A binder at this site on a bacterial transposase IS200-like domain-containing protein faces a mixed surface, formed mostly by loops and the edge of a helix. Flexible lysines and glutamates, which are comfortable in water, lie beside aromatic and aliphatic side chains and exposed backbone. The chemical problem is to cover the nonpolar parts without leaving buried polar groups short of partners. The binder here was a 116-residue nanobody, numbered sequentially along its chain rather than by an antibody scheme. All structures and binding effects described are computed predictions, not experimental results.

Target sequence: MGRPHRNAPGGLVYHVLNRANARQPIFKKEEDYRAFERVLATVQERVAMRILAYCLMPNHWHLVLWPRRDNDLSTFMRLLTLTHTQRWHAHRRSAGSGHLYQGRFKSFVVQQDAYLLTVCRYVERNALRAKLVKRAEAWRWSSLWRYQYGDTKAKALLSEWPVDRPRHWVQRVNQPETDAELQSLRGSVNRGSPFGGAVWVKRVVSRLGLESTLRPRGRPRRERRREVSLGTLNGS

Starting nanobody: QVQLVESGGGLVRTGGSLRLSCAASGSVSGIFTAKWYRQAPGLQREWIATIYLLGYVLYASSVEGRFTGSRENEETVYLYLNNLEPEDTAVYYCEVKFEDSDRSYWGQGTQVTVSS

Backbone model:
Amino acid sequence: MGRPHRNAPGGLVYHVLNRANARQPIFKKEEDYRAFERVLATVQERVAMRILAYCLMPNHWHLVLWPRRDNDLSTFMRLLTLTHTQRWHAHRRSAGSGHLYQGRFKSFVVQQDAYLLTVCRYVERNALRAKLVKRAEAWRWSSLWRYQYGDTKAKALLSEWPVDRPRHWVQRVNQPETDAELQSLRGSVNRGSPFGGAVWVKRVVSRLGLESTLRPRGRPRRERRREVSLGTLNGS
Amino acid sequence: QVQLVESGGGLVRTGGSLRLSCAASGSVSGIFTAKWYRQAPGLQREWIATIYLLGYVLYASSVEGRFTGSRENEETVYLYLNNLEPEDTAVYYCEVKFEDSDRSYWGQGTQVTVSS
């Protein structure tokens, strides 16, 4: 629902999320994560996608993407999702037995300033928030780990940010988010509303035709209290 | 003083099953993560599974589909070994980190022997 039109403009920064079917984790063994990262790298090269941050969770994943051309986001997400679904089914011998993902990916546009830092922190803190690790950089399947511990080749998957990366970024990611920050971020995740200052949001919403993403739903989504389902790890 | 006890090992025929247990006592907080390892004679210790706080389990590729980890409660985790093969013969260890500390605690190990 919060996904931009399929002709999403290039040059904007997007947060994207895709979620497994509710009954099973996407990633059950180390090789499942490694295979996804290889697919990510392959698709990244084909679309020339700038990947700013990511976190692979047992039953969902987040990416922060900065496409160069109009429609590159849709092309990238289609190729990534298709390729990963095909490998997942072939490996599990489960072709025709069900869908890996619940539906279309969710996305929202991010203002390219301190708001981008907030989103990247939110993404890279996900495993810590979900109590998988005691420090965010300890989660192997994230851009924070890759940036912190990866060799030159591993780090090449990640692009430079359109803003200065803070010097003590790991410390900043490990500090708790405020309830207000989390509520705002989860609103954008659930609604697809652009994440930024009020003036910028109003302008972007008008330009991109996203006014419906700012209205409350008739009934709050199950995550009205917060986006706990995105951080829930027990998919079994 | 914290004590960590593995149990449930033994002798079993190929294709058999065992349930290993790792039980902690004397800790103020519950288990944050439990990792299962095994070591066959003359080989390096091999990681085989991590059981996370909220019930997620990540497996090594060598055992996925045959072994299942679970939590019983805040102090006890299990590793179910199914469809055992002679190559699974090893001493099985658990390494535990508790919620209130980064320190790792190790049990003494429990022997699993799979006969043909």
């Amino acid at each position: 629902m919060g996904r931009p039109h399929r002709n999403a403009p290039g040059g904007l920064v997007y947060h994207v999320l895709n979620r497994a079917n509710a009954r099973q984790p996407i990633f059950k063994k180390e090789e499942d994560y490694r295979a996804f990262e290889r697919v990510l790298a392959t698709v990244q090269e084909r679309v020339a996608m700038r990947i700013l941050a990511y976190c692979l969770m047992p039953n969902h994943w987040h990416l922060v993407l900065w496409p160069r051309r109009d429609n590159d986001l849709s092309t990238f997400m289609r190729l990534l999702t298709l390729t990963h679904t095909q490998r997942w089914h072939a490996h599990r011998r489960s072709a025709g037995s069900g869908h890996l993902y619940q539906g279309r990916f969710k996305s929202f546009v991010v203002q390219q300033d301190a708001y981008l830092l907030t989103v990247c922190r939110y993404v890279e803190r996900n495993a810590l928030r979900a109590k998988l690790v005691k420090r965010a950089e300890a989660w192997r399947w994230s851009s924070l780990w890759r940036y912190q511990y990866g060799d030159t080749k591993a780090k090449a998957l990640l692009s430079e940010w359109p803003v200065d990366r803070p010097r003590h970024w790991v410390q900043r990611v490990n500090q708790p988010e405020t309830d207000a920050e989390l509520q705002s971020l989860r609103g954008s995740v659930n609604r697809g509303s652009p994440f930024g200052g009020a003036v910028w949001v109003k302008r972007v919403v008008s330009r991109l035709g996203l006014e419906s993403t700012l209205r409350p739903r008739g009934r709050p989504r199950r995550e009205r209290r917060r986006e706990v389902s995105l951080g829930t790890l027990n998919g079994s | 003083q914290v004590q960590l006890v593995e149990s449930g090992g033994g002798l079993v025929r190929t294709g058999g099953s065992l349930r290993l247990s790792c039980a902690a006592s004397g800790s103020v907080s519950g288990i944050f993560t439990a990792k299962w390892y095994r070591q066959a004679p003359g080989l390096q210790r091999e990681w085989i599974a991590t059981i996370y706080l909220l019930g997620y389990v990540l497996y090594a590729s060598s055992v996925e589909g045959r072994f299942t980890g679970s939590r019983e409660n805040e102090e006890t985790v299990y590793l179910y070994l199914n469809n055992l093969e002679p190559e699974d013969t090893a001493v099985y260890y658990c390494e535990v980190k508790f919620e209130d500390s980064d320190r790792s605690y190790w049990g003494q190990g429990t022997q699993v022997t799979v006969s043909s």

The starting model met two stretches of the target. The nanobody's Phe32, Tyr52, Leu53 and CDR3 addressed the target loop from Lys131 to Lys134, while its Tyr56, Leu58 and Tyr59 lay along the target segment from Phe27 to Tyr33. From the framework, Trp47 rested against target Glu30, and Glu64 formed salt bridges with target Lys29 and Arg92. Each variant was made from the running best and compared with it, beginning with this design.

## Variant 1: Y52H and L58G

Both mutations fell in CDR2, where Tyr52 lay against target Leu132 and Trp139, and Leu58 against target Lys29, Glu30 and Tyr33. Predicted binding was greatly reduced. The variant could not be placed reliably on the target, so there were no new contacts to interpret. Histidine is smaller and more polar than tyrosine, and glycine has no side chain, so lost nonpolar contact at either position could have been responsible.

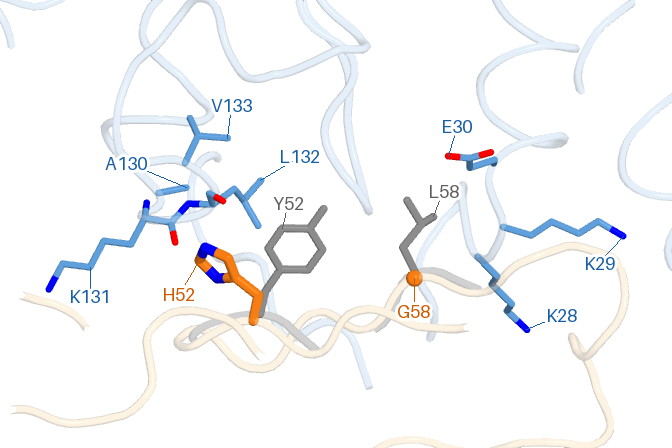
Y52H and L58G are overlaid on the earlier pose near target Lys29, Glu30 and Leu132, with old side chains in gray, new ones in orange and target residues in blue. Each close-up shows one of several predicted models, with close polar atoms joined by dashes; the description keeps to bonds found in a majority of the models.

## Variant 2: L58N

Here the nanobody's Leu58 alone was changed, at its contact with target Lys29, Glu30 and Tyr33. Computed binding went down sharply, and no dependable binding geometry emerged. Asparagine is close to leucine in size and branching, which points to polarity as the likely problem. An amide set against a tyrosine ring and the carbon portion of a lysine would have to shed water with little in return.

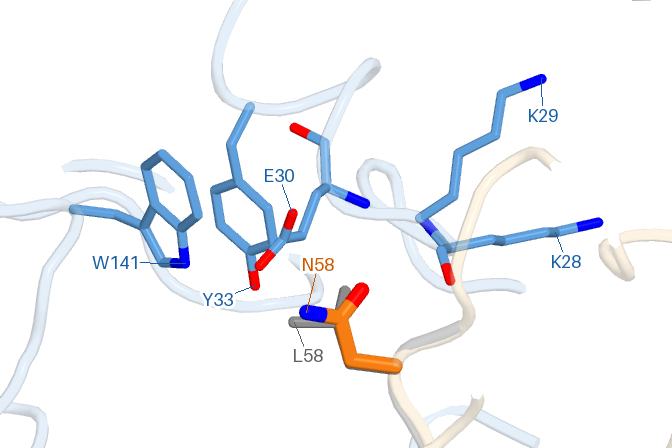
L58N is overlaid on the earlier pose beside target Lys29, Glu30 and Tyr33.

## Variant 3: F32W and S101Y

Phe32 in CDR1 lay along the target loop from Lys131 to Lys134, and Ser101 in CDR3 hydrogen-bonded through its backbone to target Lys134. The calculation strongly disfavored the pair and left the nanobody's position uncertain. Both replacements added bulk beside the same loop, so crowding is plausible, though it cannot be assigned to either one.

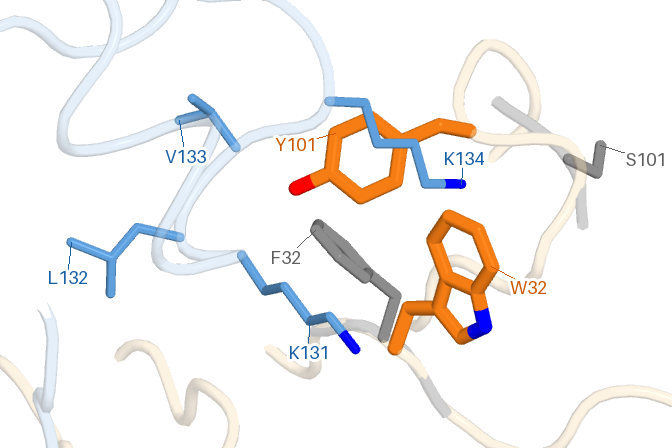
F32W and S101Y are overlaid on the earlier pose along target Lys131 to Lys134.

## Variant 4: Y52I and L54I

These mutations replaced the nanobody's Tyr52, which contacted target Leu132 and Trp139, and its Leu54, which only grazed target Ala130. They were predicted to weaken binding greatly, and the model did not settle on a credible complex. Tyr52 is the likelier source because it had more contact to lose: isoleucine is nonpolar but lacks the reach and flat face of a ring. An effect of the branching at position 54 cannot be excluded.

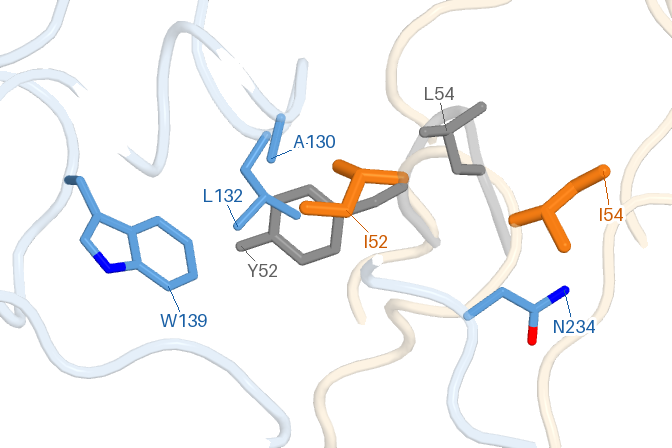
Y52I and L54I are overlaid on the earlier pose near target Ala130, Leu132 and Trp139.

## Variant 5: V57R and F98I

Val57 in CDR2 made only glancing contact with target Lys28, while Phe98 in CDR3 formed a backbone hydrogen bond to target Lys134. Predicted binding fell steeply, with no trustworthy placement of the variant. The old contacts do not readily explain this, since one was marginal and the other used the main chain. Arginine may have been unwelcome near the target's lysines, or either mutation may have disturbed the nanobody's loops.

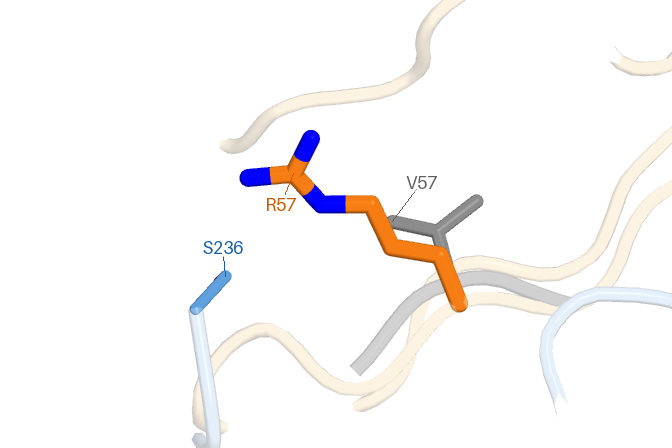
V57R is overlaid on the earlier pose with target Ser236.

## Variant 6: Y52T and F98N

Threonine replaced the nanobody ring that met target Leu132 and Trp139, and asparagine replaced the residue whose backbone bonded to target Lys134. This combination was heavily disfavored by the calculation, which again gave no reliable complex. Losing the Tyr52 ring would fit the results with histidine and isoleucine, but a second mutation was present every time. The starting design remained the running best.

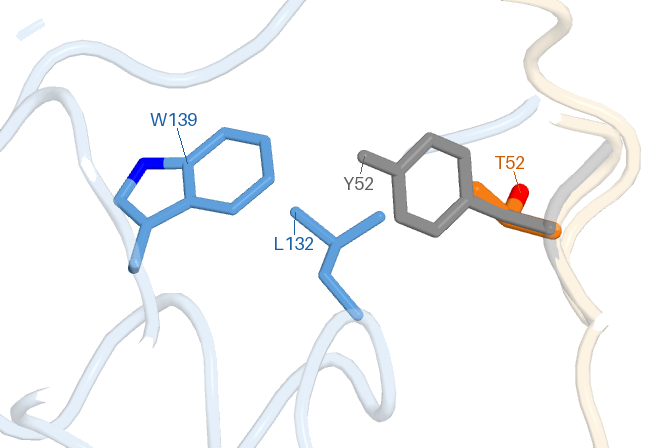
Y52T is overlaid on the earlier pose beside target Leu132 and Trp139.

## Variant 7: L54K and Y59S

The nanobody's Leu54 sat at the margin, just reaching target Ala130, and its Tyr59 made backbone-to-backbone hydrogen bonds with target Lys28 and Glu30. Predicted binding improved, and this variant became the running best.

Ser59 kept the main-chain bonds, which do not require a ring, and Lys54 only brushed target Thr232 and Leu233. Elsewhere, the nanobody's Ser61 gained a hydrogen bond to the backbone of target Glu31, while its Glu64 lost both packing and salt bridge with target Lys29. These offsetting changes did not reveal which mutation helped.

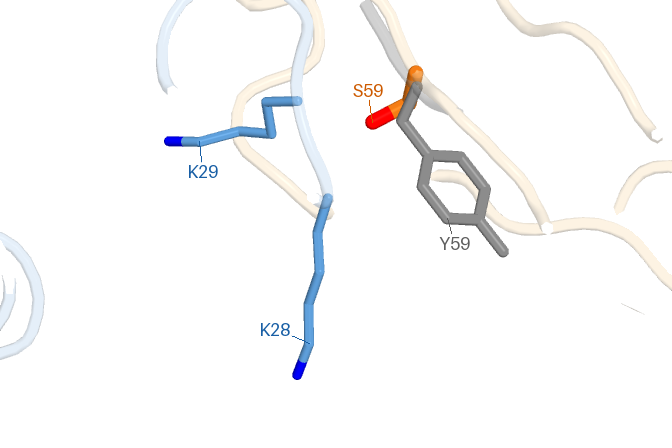
Y59S is shown beside target Lys28 and Lys29.

## Variant 8: S59Y

With Lys54 retained, tyrosine was returned to nanobody position 59, where serine had been pairing with the backbone of target Lys28 and Glu30. Computed binding went up again, making this the running best.

The backbone pairing persisted. Glu64 once more rested against target Lys29, and Ser61 gave up its bond to target Glu31, so the ring may help by organizing the neighboring framework. This variant differed from the start only by L54K, which isolates that mutation as favorable. Lys54 had no persistent target contact, so the contacts do not explain the gain, although lysine generally suits a water-exposed position better than leucine does.

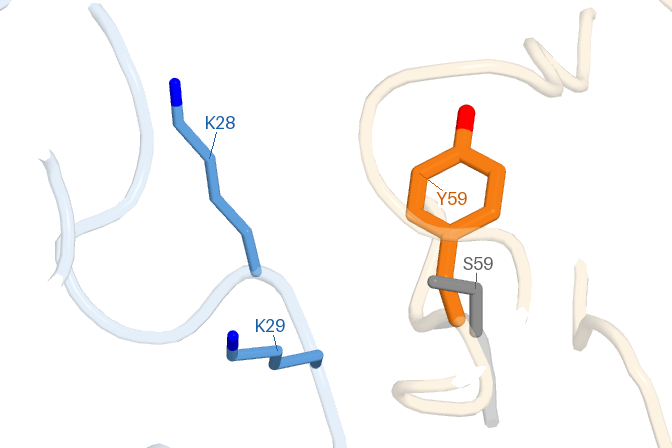
S59Y is shown beside target Lys28 and Lys29.

## Variant 9: L58Y and Y59H

In the running best, Leu58 nestled against target Lys29 and Tyr33, and Tyr59 paired with the backbone of target Lys28 and Glu30. Changing both was predicted to weaken binding severely, and the nanobody could not be located with confidence. Tyrosine may be too large at position 58. Together with the glycine and asparagine results, that would suggest a need for a medium-sized nonpolar side chain, though His59 may also have contributed.

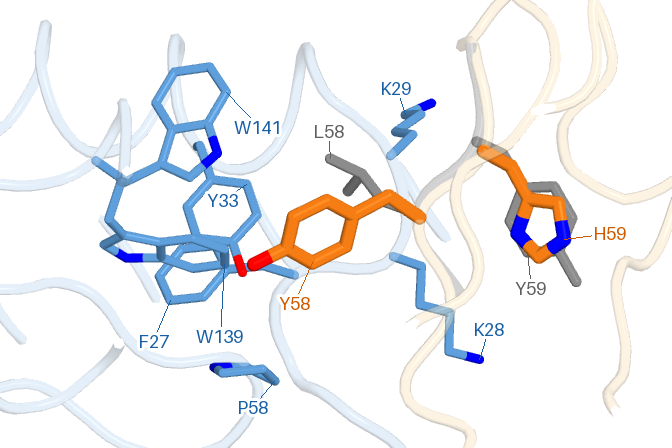
L58Y and Y59H are overlaid on the earlier pose near target Lys28, Lys29 and Tyr33.

## Variant 10: F32D and Y59D

Aspartate replaced both the nanobody's Phe32, which covered target Lys131 to Lys134, and its Tyr59, the backbone partner of target Lys28 and Glu30. Predicted binding dropped by a large margin.

The nanobody shifted on the target. Asp32 touched target Lys134, hydrogen-bonded to the backbone of Lys134 and Arg135, and formed a salt bridge with Arg135, but Asp59 only skimmed target Lys29 and Glu30. Tyr52 slid from target Leu132 to Val133, and Leu53 gained packing and a backbone bond with Leu132. Tyr56 lost its contact with target Pro25, and Phe98 its bond to Lys134. The new polar contacts apparently could not repay the loss of aromatic packing and of the original backbone pairing.

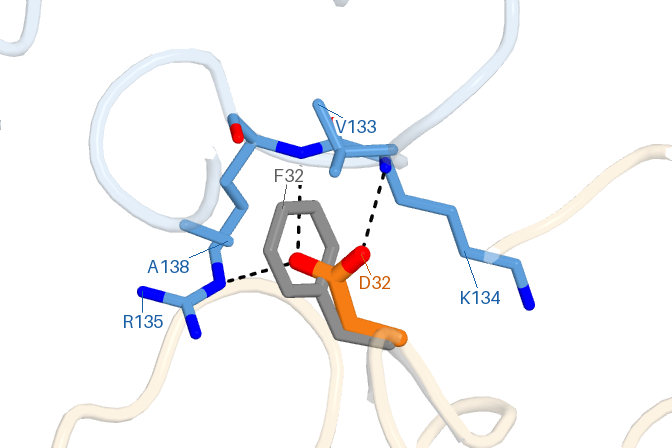
F32D is shown near target Val133, Lys134 and Arg135, with the old binder overlaid on the new pose.

## Variant 11: Y56M and F98I

Tyr56 in CDR2 lay against target Pro25 and Pro58 and hydrogen-bonded to target Tyr33 and the backbone of Phe27. Phe98 supplied a backbone bond to target Lys134. The calculation strongly disfavored this variant.

Ile98 preserved that bond. Met56 touched target Pro58 and Leu132, but lost Pro25 and the hydrogen bonds. That makes position 56 the more visible cause, although F98I also appeared in the disfavored variant 5 and could share the responsibility.

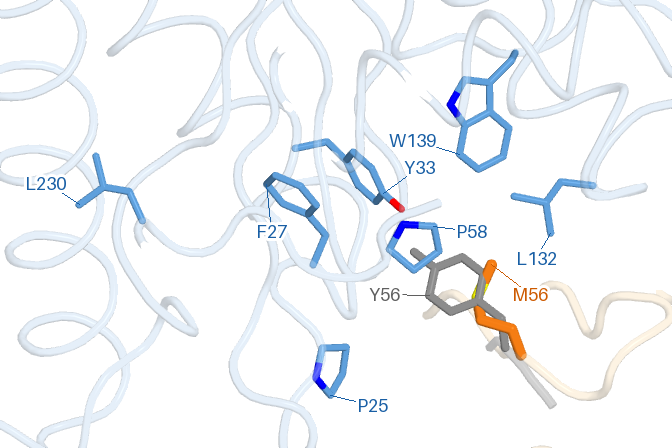
Y56M is shown among target Pro25, Phe27, Tyr33, Pro58 and Leu132.

## Variant 12: F32I

This single mutation removed the CDR1 ring that spanned target Lys131, Leu132, Val133 and Lys134. Computed binding went down steeply. Ile32 reached only Lys134, so nonpolar character alone was evidently insufficient. Phenylalanine probably provides the breadth needed to cover this loop, an interpretation that also fits aspartate and, if the larger ring crowded the site, tryptophan.

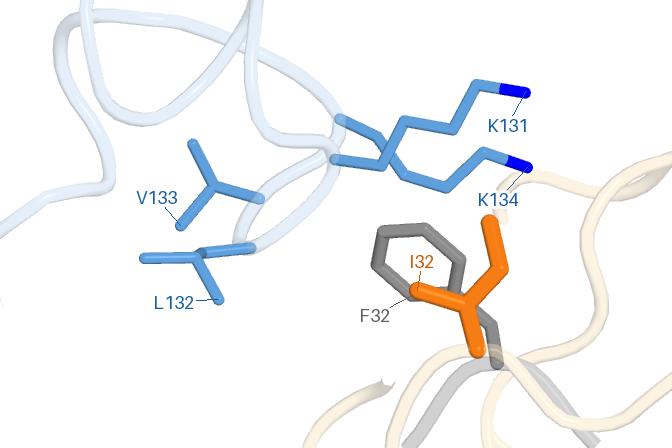
F32I is shown against target Lys131 to Lys134.

## Variant 13: Y56F and D102K

One mutation removed the hydroxyl from the nanobody's Tyr56, which bonded to target Phe27 and Tyr33 while its ring met Pro25 and Pro58. The other reversed the charge of Asp102 in CDR3, which had formed a salt bridge with target Lys134 at the start but only brushed it in the running best. Predicted binding was much reduced.

Phe56 retained only the Pro58 contact, and Lys102 had no lasting partner on the target. As with methionine, the lost hydrogen bonds suggest that the hydroxyl anchors position 56. Repulsion between Lys102 and target Lys134 may have added to the penalty.

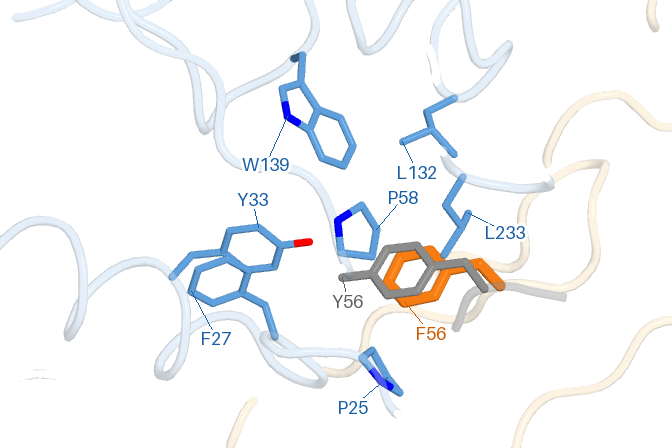
Y56F is shown among target Pro25, Phe27, Tyr33 and Pro58.

## Variant 14: L53S and D102T

The nanobody's Leu53 leaned against target Lys131, and its Asp102 lay at the fringe of target Lys134. Predicted binding was essentially unchanged, and the running best was kept. Ser53 hydrogen-bonded to the backbone of Lys131, perhaps compensating for the lost packing, while Thr102 remained marginal. Unless opposing effects cancelled, neither the leucine nor the negative charge was essential.

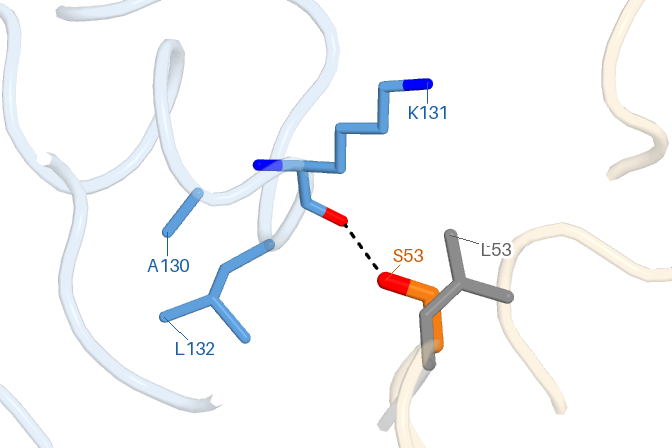
L53S is shown beside target Ala130, Lys131 and Leu132.

## Variant 15: L53K and K54F

These mutations changed the nanobody's Leu53, in contact with target Lys131, and its Lys54, which had no regular partner. Computed binding went down, plainly though not drastically.

Lys53 scarcely reached Lys131, Phe54 took over the packing against it, and Tyr56 gained contact with target Leu233. Position 53 now offered neither leucine's packing nor serine's hydrogen bond, and it brought like charges close together. Giving up the favorable Lys54 may also have mattered.

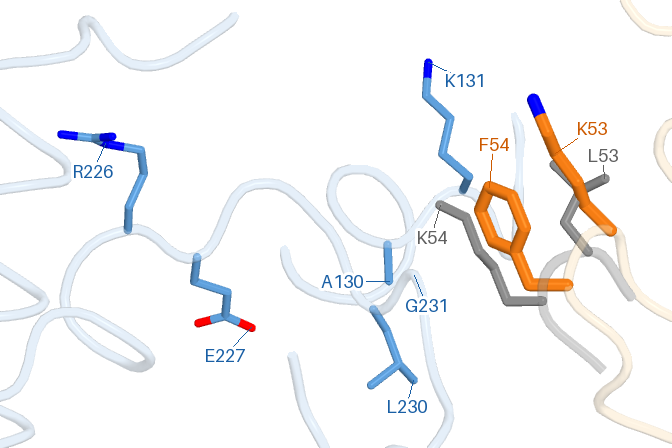
L53K and K54F are shown near target Ala130, Lys131 and Leu230.

## What this target wants from a binder

The best design overall was variant 8, the starting nanobody with L54K alone. It had improved predicted binding and a confidently modelled interface.

Final nanobody: QVQLVESGGGLVRTGGSLRLSCAASGSVSGIFTAKWYRQAPGLQREWIATIYLKGYVLYASSVEGRFTGSRENEETVYLYLNNLEPEDTAVYYCEVKFEDSDRSYWGQGTQVTVSS

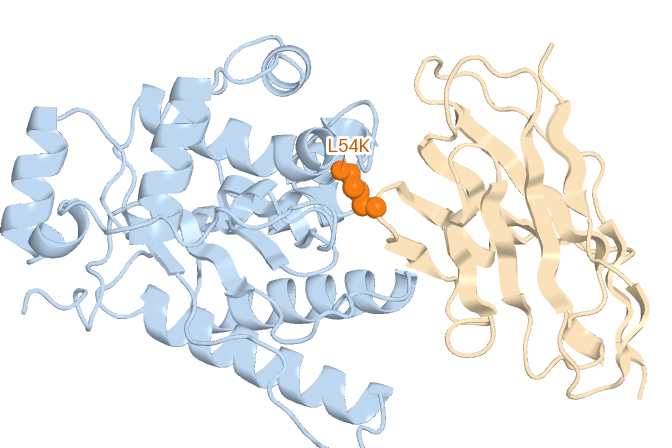
The final complex is shown with the target in pale blue, the binder in pale orange and the side chain that differs from the start as orange spheres.

The predictions favor a binder that covers the target's Lys131 to Lys134 loop with phenylalanine at position 32 and meets target Lys29 and Tyr33 with leucine at position 58. Single mutations support both preferences. They also favor keeping Tyr52 against target Leu132 and Trp139, and Tyr56 with its ring against the prolines and its hydroxyl available to target Phe27 and Tyr33, although those positions were changed only in pairs.

Backbone hydrogen bonds complete the modelled interface, from binder position 59 to target Lys28 and Glu30, and from positions 98 and 101 to target Lys134. Tyrosine was favored over serine at 59. At the edges, lysine was favored over leucine at 54, and small polar residues were tolerated together at 53 and 102.

The calculations argue against shrinking the central aromatics or making position 58 polar. More tentatively, they discourage extra bulk in the core, positive charge at 53, 57 or 102, and trading close nonpolar contact for a salt bridge.